Mutating an antibody Fv against a Sphingomonas XRE family regulator

The surface covered by the antibody combined short stretches of helix with the loops beside them, mixing charged side chains with small hydrophobic patches. It belonged to a DNA-binding XRE family transcriptional regulator from an unclassified Sphingomonas, and the sequence used may be one domain of that protein. All structures here were computed, so every effect on binding is a prediction and not a measurement.

Target sequence: MILIVRGATGNIAVDATAMDVRQRLGQNIRRLRRARGLAQEKFALQFGIDRTYVSGIERGARNPTVTIVQRFADALEVPIAELFAEHE

Starting Fv: VH: EVQLVESGGGLVQPGGSLRLSCAASGFTLSDFAMSWVRQAPGKGLEWVSVIYNSGSINYADSVKGRFTISRHNSKNTLYLQMNSLRAEDTAVYYCARSYEGKTVWGQGTTVTVSS VL: DIVMTQSPSFLSASVGDRVTITCRASQGVVSFYLAWYQQKPGKAPKLLIYAASKLASGVPSRFSGSGSGTEFTLTISSLQPEDFATYYCQQRNLRSPWTFGQGTKLEIK

Structure prediction before any mutation:
Amino acid sequence: MILIVRGATGNIAVDATAMDVRQRLGQNIRRLRRARGLAQEKFALQFGIDRTYVSGIERGARNPTVTIVQRFADALEVPIAELFAEHE
Amino acid sequence: EVQLVESGGGLVQPGGSLRLSCAASGFTLSDFAMSWVRQAPGKGLEWVSVIYNSGSINYADSVKGRFTISRHNSKNTLYLQMNSLRAEDTAVYYCARSYEGKTVWGQGTTVTVSS
Amino acid sequence: DIVMTQSPSFLSASVGDRVTITCRASQGVVSFYLAWYQQKPGKAPKLLIYAASKLASGVPSRFSGSGSGTEFTLTISSLQPEDFATYYCQQRNLRSPWTFGQGTKLEIK
């Protein structure tokens, strides 16, 4: 169960059940935002950031800086660690 | 159990200083937005300051330059340093944690500024 | 600063009445950052409604919140004796000063 991971530097062997950290971040942000009733557009306005950038982060298509991740935690009113938590 | 306990209130003369403490238990204080809110006798609630989990800080204009919010993460304690105190700073001071439907308040500590 | 203005400032009503308190913001407020608190004499405030419309844990279902943008309401569908208190709205827009409404004192006839 070894796969070549897209977007990784060079070819590496990874467990196919592992979730990309960008995908985990994006899924958690979307879940927390939706639970709070925050539409992407209004949420983006709180950051002064383009809605398509927020959408890209939520899809795991963007690699935001740590400082941007901290601003998400502030806006969602959660510990930063919750943005990387596993959920079942 | 999540709790916040304020202390350090008392009687102080105008121009004096006082430091309030807010001891947190049942959660890690630095993970959340923490704020100070005051209430003068017979008056409504007035927000004083906030420190976000990122460390970003904001103050009400009425206290800016005189009050300093801070936290000591290993002691799990929030502070409010109050300098150049005035009669209008007389109030019960509450600390609060903002966390969705789980927002909690302390029971308050009383500051009286009087000559 | 976003000024939050509550109306009425004082309200007297009977047990069983439907009560509505309005909070108007001088600028738009994101509903997630809008909360309602209840405060009884000598006690710390208690969260009633968060995110403008969501009921906090342990709060009776007779309390409800609604509104968006610049106008928000707190409704008590059937007033009970224990609802005698002062009620405050608060906005917590990110990285700007947080503000409370001036309060609405609710007395039971």

Antibody residues are marked HC for the heavy chain or LC for the light chain, and are numbered sequentially along each chain. Unmarked residues belong to the target.

At the start, the HC loops covered helical Gln70 and Asp74 and the loop residues Val78 and Pro79, while HC Glu100 reached Arg36. The LC loops lay over Ala35 to Leu38, Gln46 and Asp74 to Glu77, with LC Arg92 forming a salt bridge to Glu77. A script chose the mutations, and each mutant was built on and compared with the best design so far, called the template.

The first mutant, HC p.Asn53Gly with HC p.Ser98Asp, was predicted to bind worse. HC Asn53 in CDR-H2 had hydrogen-bonded to the backbone of Val78, which a glycine has no side chain to reach. HC Ser98 in CDR-H3 had made no stable contact. The mutant could not be placed reliably on the target, leaving the cause uncertain, and the starting design remained the template.

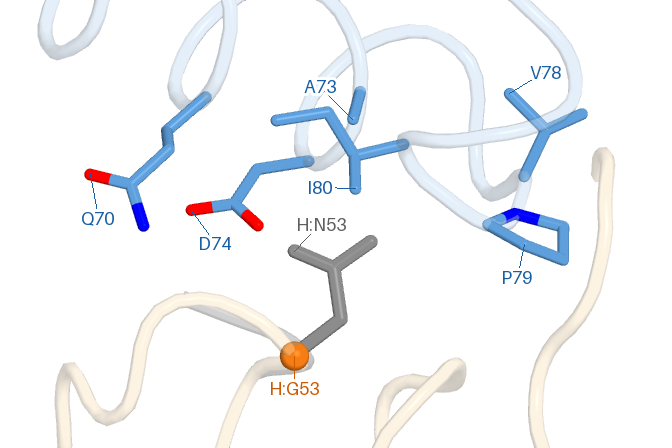
HC p.Asn53Gly overlaid on the earlier pose near Asp74 and Val78, with the old side chain gray, the new one orange and target residues blue. Here and below, any dashes link polar atoms that lie close in one sampled model; the text follows the consensus of the predictions, so the two can differ.

HC p.Phe32Leu and HC p.Glu100Arg together were predicted to boost binding. In CDR-H1, HC Leu32 rested on both Val78 and Pro79, where phenylalanine had reached only Pro79. HC Arg100 in CDR-H3 exchanged the salt bridge to Arg36 for one to Glu82, lay against Val78 and made a backbone-to-backbone hydrogen bond with Glu77. HC Tyr99 also gained contact with Glu82, and the HC Gly101 backbone bonded to Glu77.

There were costs: HC Arg100 sat near the like charges of Arg31 and Arg36, LC Phe32 left Leu38, and LC Lys54 lost its bond to the Ala35 backbone. The closer fit along the Glu77 loop probably outweighed them. This mutant became the template.

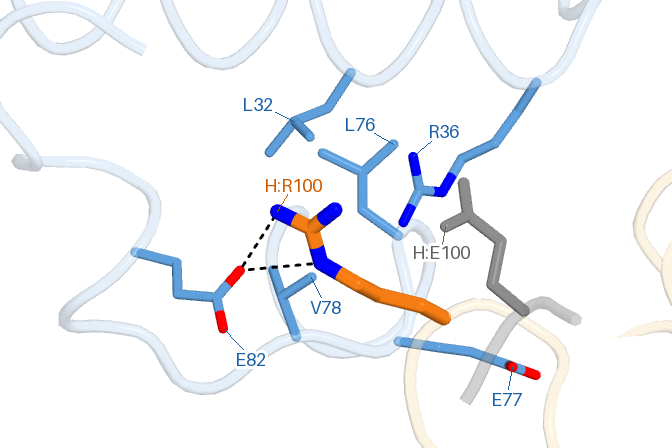
HC p.Glu100Arg with Arg36, Glu77, Val78 and Glu82.

Combining HC p.Asn53Ser with LC p.Phe32Arg was predicted to diminish binding sharply. HC Asn53 had bonded to Asp74 and the Val78 backbone, and LC Phe32 in CDR-L1 had lain against Arg36 and Glu77. No dependable pose emerged. Serine may have been too short, or the new arginine may have been repelled by Arg36.

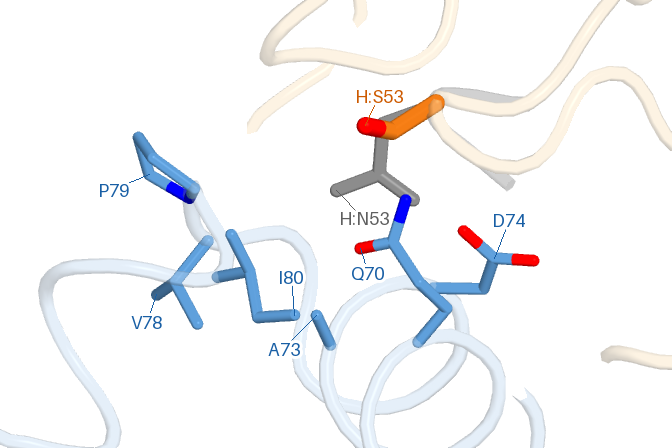
HC p.Asn53Ser overlaid on the earlier pose near Asp74 and Val78.

With HC p.Ser98Thr and LC p.Tyr33Phe, the modelled interface improved. HC Thr98 only grazed Glu77, as the serine had. LC Tyr33 in CDR-L1 had hydrogen-bonded to the Ala75 backbone, whereas phenylalanine, lacking the hydroxyl, settled against Glu77. Ring packing may have been worth more here than the hydrogen bond, although neither mutation was tested alone. Both were carried forward in the new template.

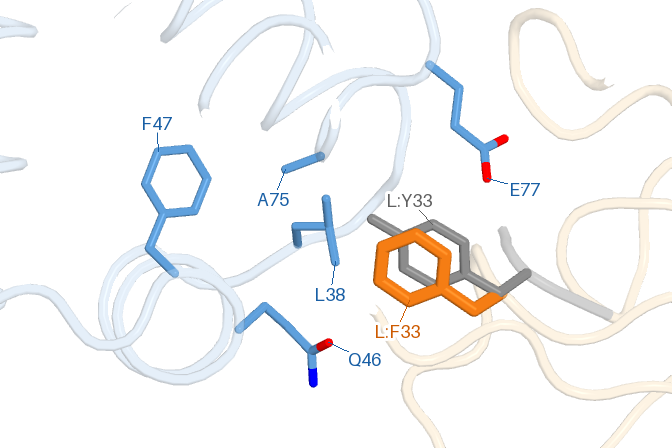
LC p.Tyr33Phe with Leu38, Ala75 and Glu77.

The mutant carrying HC p.Tyr52Leu and HC p.Lys102Ile came out far behind in the prediction. HC Leu52 still touched Asp74, and HC position 102 had no lasting contact before or after. The main changes lay elsewhere: HC Tyr99 left Glu82, and HC Arg100 left Val78 and lost its bond to the Glu77 backbone. A different hydrogen bond from HC Arg100 to Glu77 and a contact between LC Phe32 and Leu76 appeared. One of the mutations may have unsettled CDR-H3 indirectly.

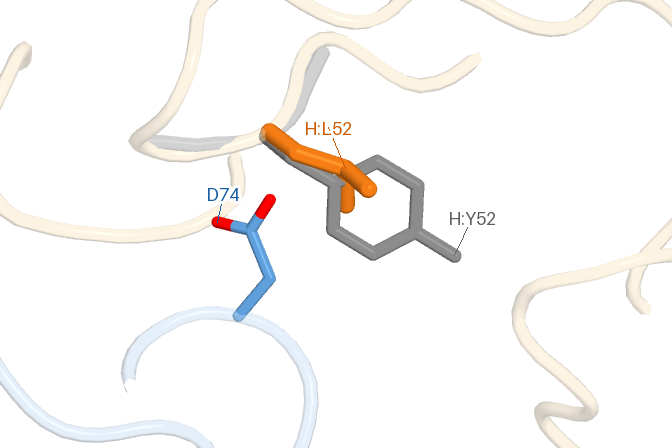
HC p.Tyr52Leu beside Asp74.

HC p.Arg100Ser paired with LC p.Asn93Thr was expected to be a much weaker binder. HC Arg100 had engaged Glu77, Val78 and Glu82, while LC Asn93 in CDR-L3 had merely brushed Gln46. The model found no trustworthy pose. Losing the arginine's reach and charge seemed the likelier cause, since serine could not form the Glu82 salt bridge.

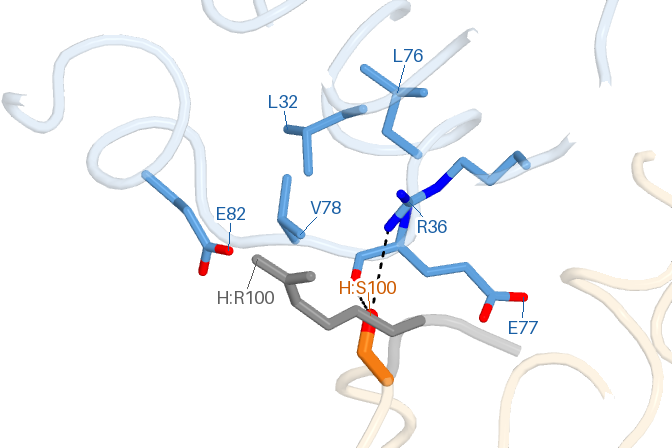
HC p.Arg100Ser with Arg36, Glu77, Val78 and Glu82.

On introducing HC p.Ser54Thr and LC p.Phe32Trp, the modelled interface deteriorated greatly. HC Ser54 had nestled against Gln70 and bonded to Asp74 through both backbone and side chain, and LC Phe32 had contacted Arg36 and Glu77. Both replacements added bulk at close contacts, so crowding was plausible, but the mutant's placement was too uncertain to show it.

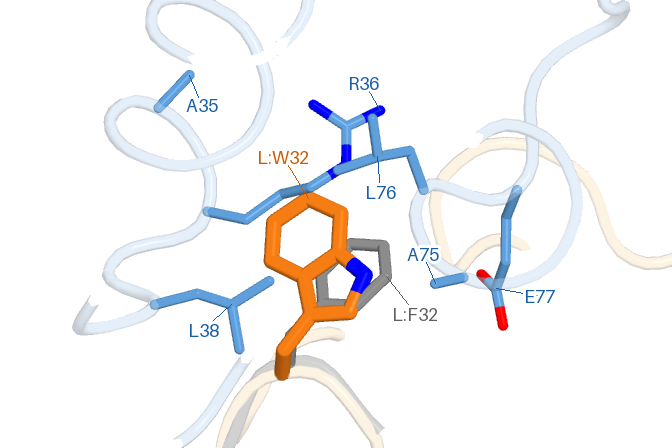
LC p.Phe32Trp overlaid on the earlier pose near Arg36, Leu38 and Glu77.

HC p.Asp31Gly together with LC p.Leu94Ile was predicted to bind far worse. HC Asp31 had rested on Pro79, but glycine only skimmed Val78, Pro79 and Ile80. In CDR-L3, LC Leu94 had packed against Gln46 and Ala75, whereas isoleucine made just glancing contact with them and Asp74. Isoleucine branches closer to the backbone, and this shape may have fitted the helical surface poorly despite its equal size.

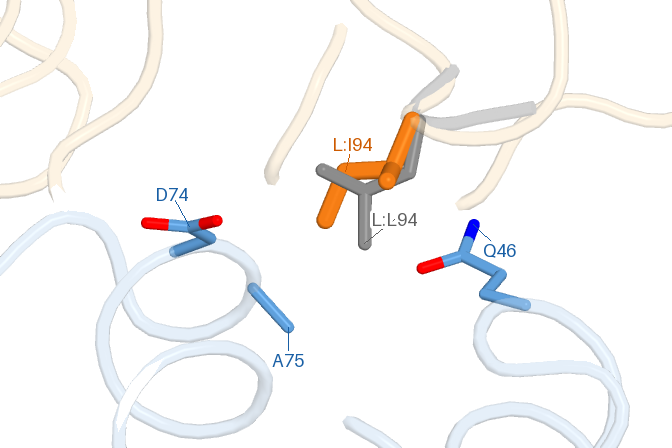
LC p.Leu94Ile with Gln46, Asp74 and Ala75.

The pair HC p.Asn53Arg and LC p.Phe33Trp fell well behind in the prediction. In the template, the HC Asn53 backbone bonded to Asp74 and LC Phe33 lay on Glu77. The larger side chains gave no reliable pose, perhaps for lack of room. Nearby Asp74 evidently did not guarantee that a mutant with an added positive charge would fit.

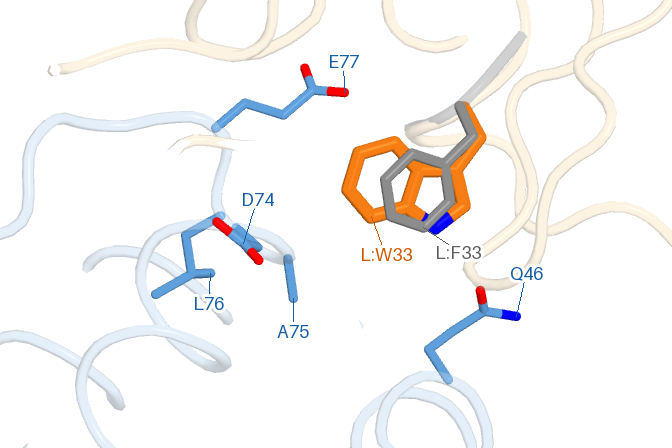
LC p.Phe33Trp overlaid on the earlier pose near Gln46, Ala75 and Glu77.

LC p.Phe33Leu with LC p.Leu94Tyr was predicted to diminish binding. LC Leu33 had only faint contact with Gln46 and Glu77, where the ring had packed on Glu77. LC Tyr94 kept Ala75 but traded Gln46 for Asp74. The antibody shifted, and LC Arg95 also lost touch with Gln46. A smaller side chain at one site and a larger one at the other may have tilted the light chain.

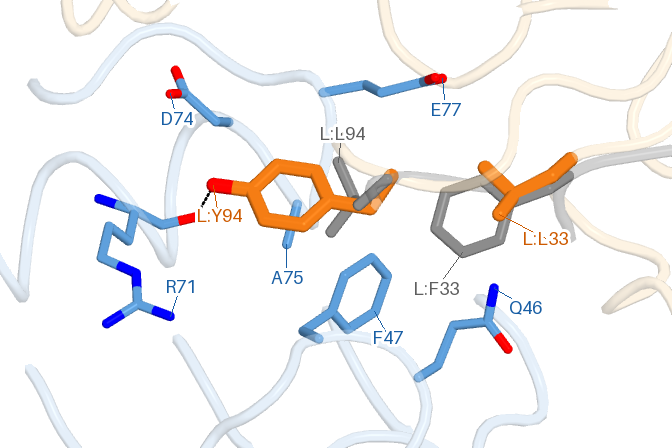
LC p.Leu94Tyr and LC p.Phe33Leu with Gln46, Asp74, Ala75 and Glu77.

For HC p.Tyr52Trp combined with LC p.Phe32Leu, the expectation was a far weaker binder. The mutations replaced the ring lying on Asp74 with a larger one and removed the ring contacting Arg36 and Glu77. Without a credible pose, the two effects could not be separated. LC Phe32 had now been exchanged for charged, larger and aliphatic residues, each time in a mutant with a large predicted loss.

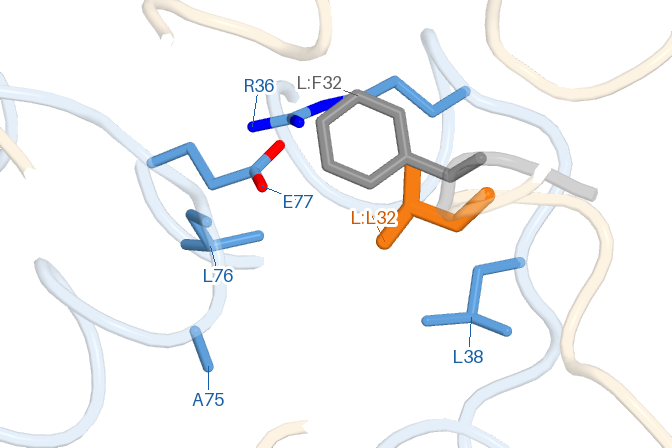
LC p.Phe32Leu with Arg36, Leu38 and Glu77.

HC p.Gly101Tyr and LC p.Lys54Asn were predicted to diminish binding severely. The HC Gly101 backbone had bonded to Glu77, while LC Lys54 in CDR-L2 no longer held any steady contact. The mutant's position on the target was unresolved. Glycine allows close approach and unusual backbone angles, so a tyrosine in its place was the stronger suspect.

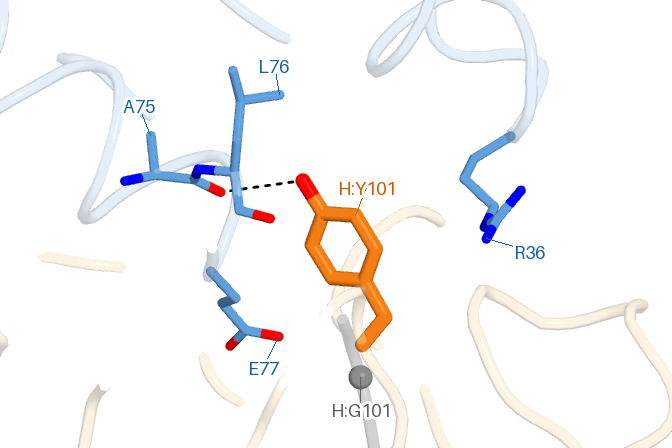
HC p.Gly101Tyr with Arg36, Leu76 and Glu77.

The mutant with LC p.Asn93Thr and LC p.Arg95Asp came out ahead in the prediction. LC Arg95 in CDR-L3 had touched Gln46 but faced the like charge of Arg71. Aspartate formed a salt bridge with Arg71 and a hydrogen bond with Gln46. LC Thr93 only brushed Lys42, as asparagine had brushed Gln46, so turning repulsion into attraction was the probable source of the gain. The tolerance of LC Thr93 here also pointed to HC p.Arg100Ser as the problem in their earlier pairing. This mutant became the template.

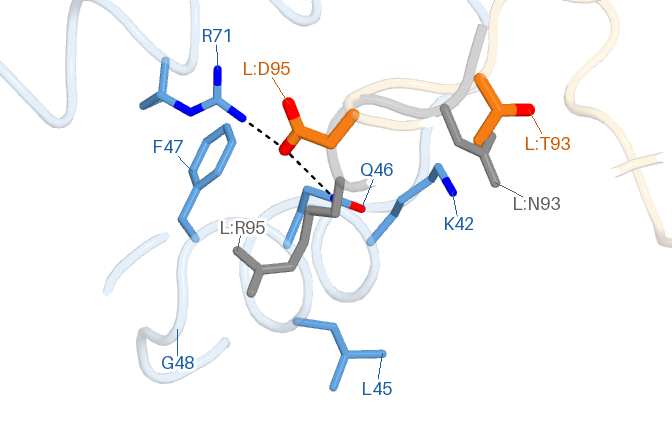
LC p.Arg95Asp and LC p.Asn93Thr with Lys42, Gln46 and Arg71.

HC p.Tyr52Arg alongside LC p.Leu94Tyr was expected to be a weaker binder. HC Arg52 lay against Asp74 as tyrosine had, without forming a salt bridge. LC Tyr94 retained Asp74 and Ala75 but moved from Gln46 to Phe47, and neighboring LC Asp95 lost its bridge to Arg71. Both mutants containing LC Tyr94 thus lost a contact at the next position, suggesting that the ring displaced CDR-L3.

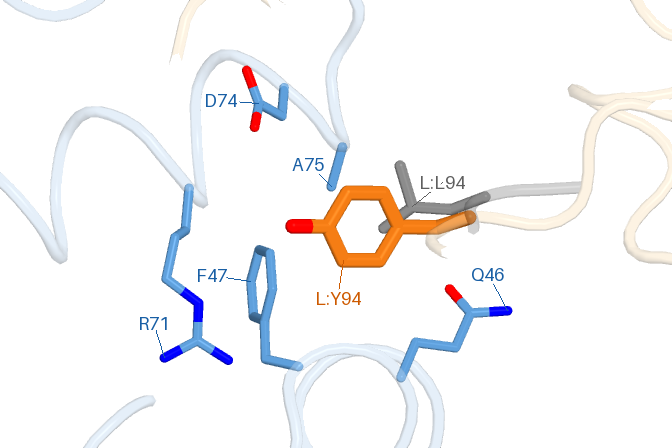
LC p.Leu94Tyr with Gln46, Phe47, Arg71 and Ala75.

After HC p.Ser56Thr and HC p.Arg100Glu, the modelled interface deteriorated markedly. HC position 56 in CDR-H2 stayed peripheral, grazing Arg71 and now Asp74. HC Glu100 restored the original salt bridge to Arg36, but faced the like charge of Glu82 and gave up the contacts with Glu77 and Val78. HC Tyr99 left Glu82 as well. Between these oppositely charged target residues, pairing with Glu82 appeared to be the more useful choice.

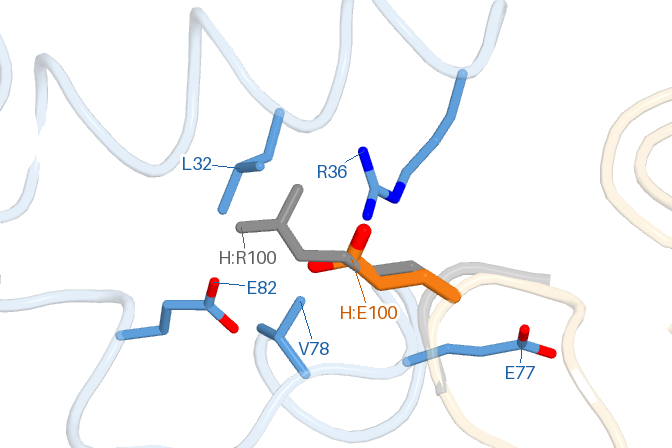
HC p.Arg100Glu with Arg36, Glu77, Val78 and Glu82.

HC p.Ser56Gly with LC p.Phe32Tyr was predicted to bind worse. HC Gly56 lost a slight touch on Arg71, while LC Tyr32 kept the packing against Arg36 and Glu77 and added hydrogen bonds to both. These contacts did not explain the outcome. Burying a hydroxyl or making CDR-H2 more flexible might have carried a cost.

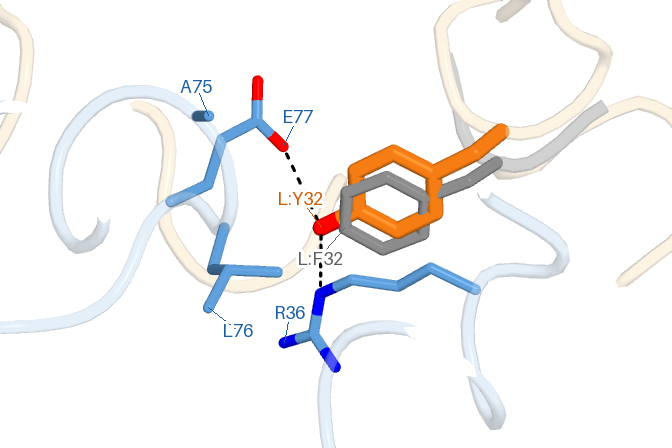
LC p.Phe32Tyr with Arg36 and Glu77.

LC p.Val30Pro and LC p.Asp95Glu together came out far behind in the prediction. In CDR-L1, LC Val30 had packed on Leu38, but proline scarcely reached Leu38 or Gln46, and LC Phe33 lost its contact with Glu77. LC Glu95 kept the Arg71 salt bridge but not the hydrogen bond to Gln46. Proline may have reshaped its loop, and glutamate may have been too long to serve both partners.

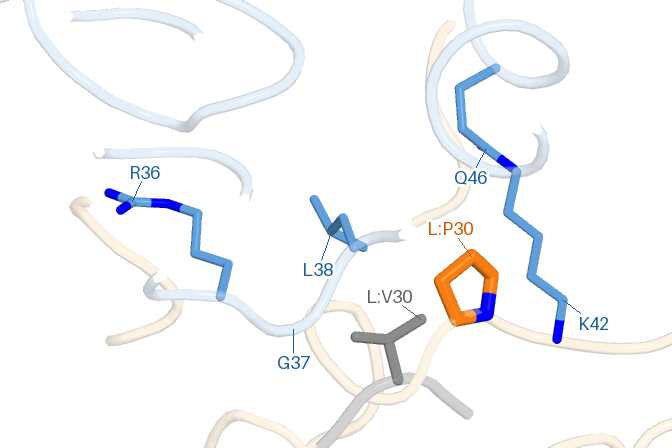
LC p.Val30Pro with Leu38 and Gln46.

The best design overall was therefore the template that carried HC p.Phe32Leu, HC p.Ser98Thr, HC p.Glu100Arg, LC p.Tyr33Phe, LC p.Asn93Thr and LC p.Arg95Asp. It was predicted to bind far better than the starting Fv, and its interface was modelled with confidence.

Final Fv: VH: EVQLVESGGGLVQPGGSLRLSCAASGFTLSDLAMSWVRQAPGKGLEWVSVIYNSGSINYADSVKGRFTISRHNSKNTLYLQMNSLRAEDTAVYYCARTYRGKTVWGQGTTVTVSS VL: DIVMTQSPSFLSASVGDRVTITCRASQGVVSFFLAWYQQKPGKAPKLLIYAASKLASGVPSRFSGSGSGTEFTLTISSLQPEDFATYYCQQRTLDSPWTFGQGTKLEIK

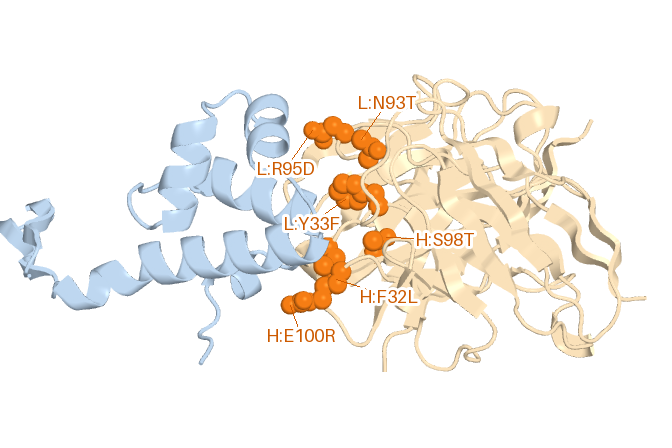
The final complex, with the target pale blue, the antibody pale orange and side chains that differ from the start shown as orange spheres.

Because mutations came in pairs, preferences at single positions remained inferences. The predictions favored a binder that closely embraced the loop from Glu77 to Pro79. HC Asp31, HC Leu32 and HC Tyr99 covered Pro79, the latter two also covering Val78. A long, positive side chain at HC position 100 reached Glu82, and glycine at HC position 101 let the backbone approach Glu77. That glutamate also met HC Thr98, the positive charge of LC Arg92 and the plain aromatic rings of LC Phe32 and LC Phe33, while LC Val30 covered Leu38.

Along the helices, the predictions favored keeping HC Tyr52, HC Asn53 and the small hydroxyl side chain of HC Ser54 around Asp74. They also favored leucine at LC position 94 over Ala75, and a short acidic side chain at LC position 95 to engage both Arg71 and Gln46. They disfavored a positive charge facing Arg71, a negative charge facing Glu82, bulkier residues at close contacts, and smaller or differently shaped ones that loosened the packing. Extra hydrogen bonds alone did not ensure better predicted binding.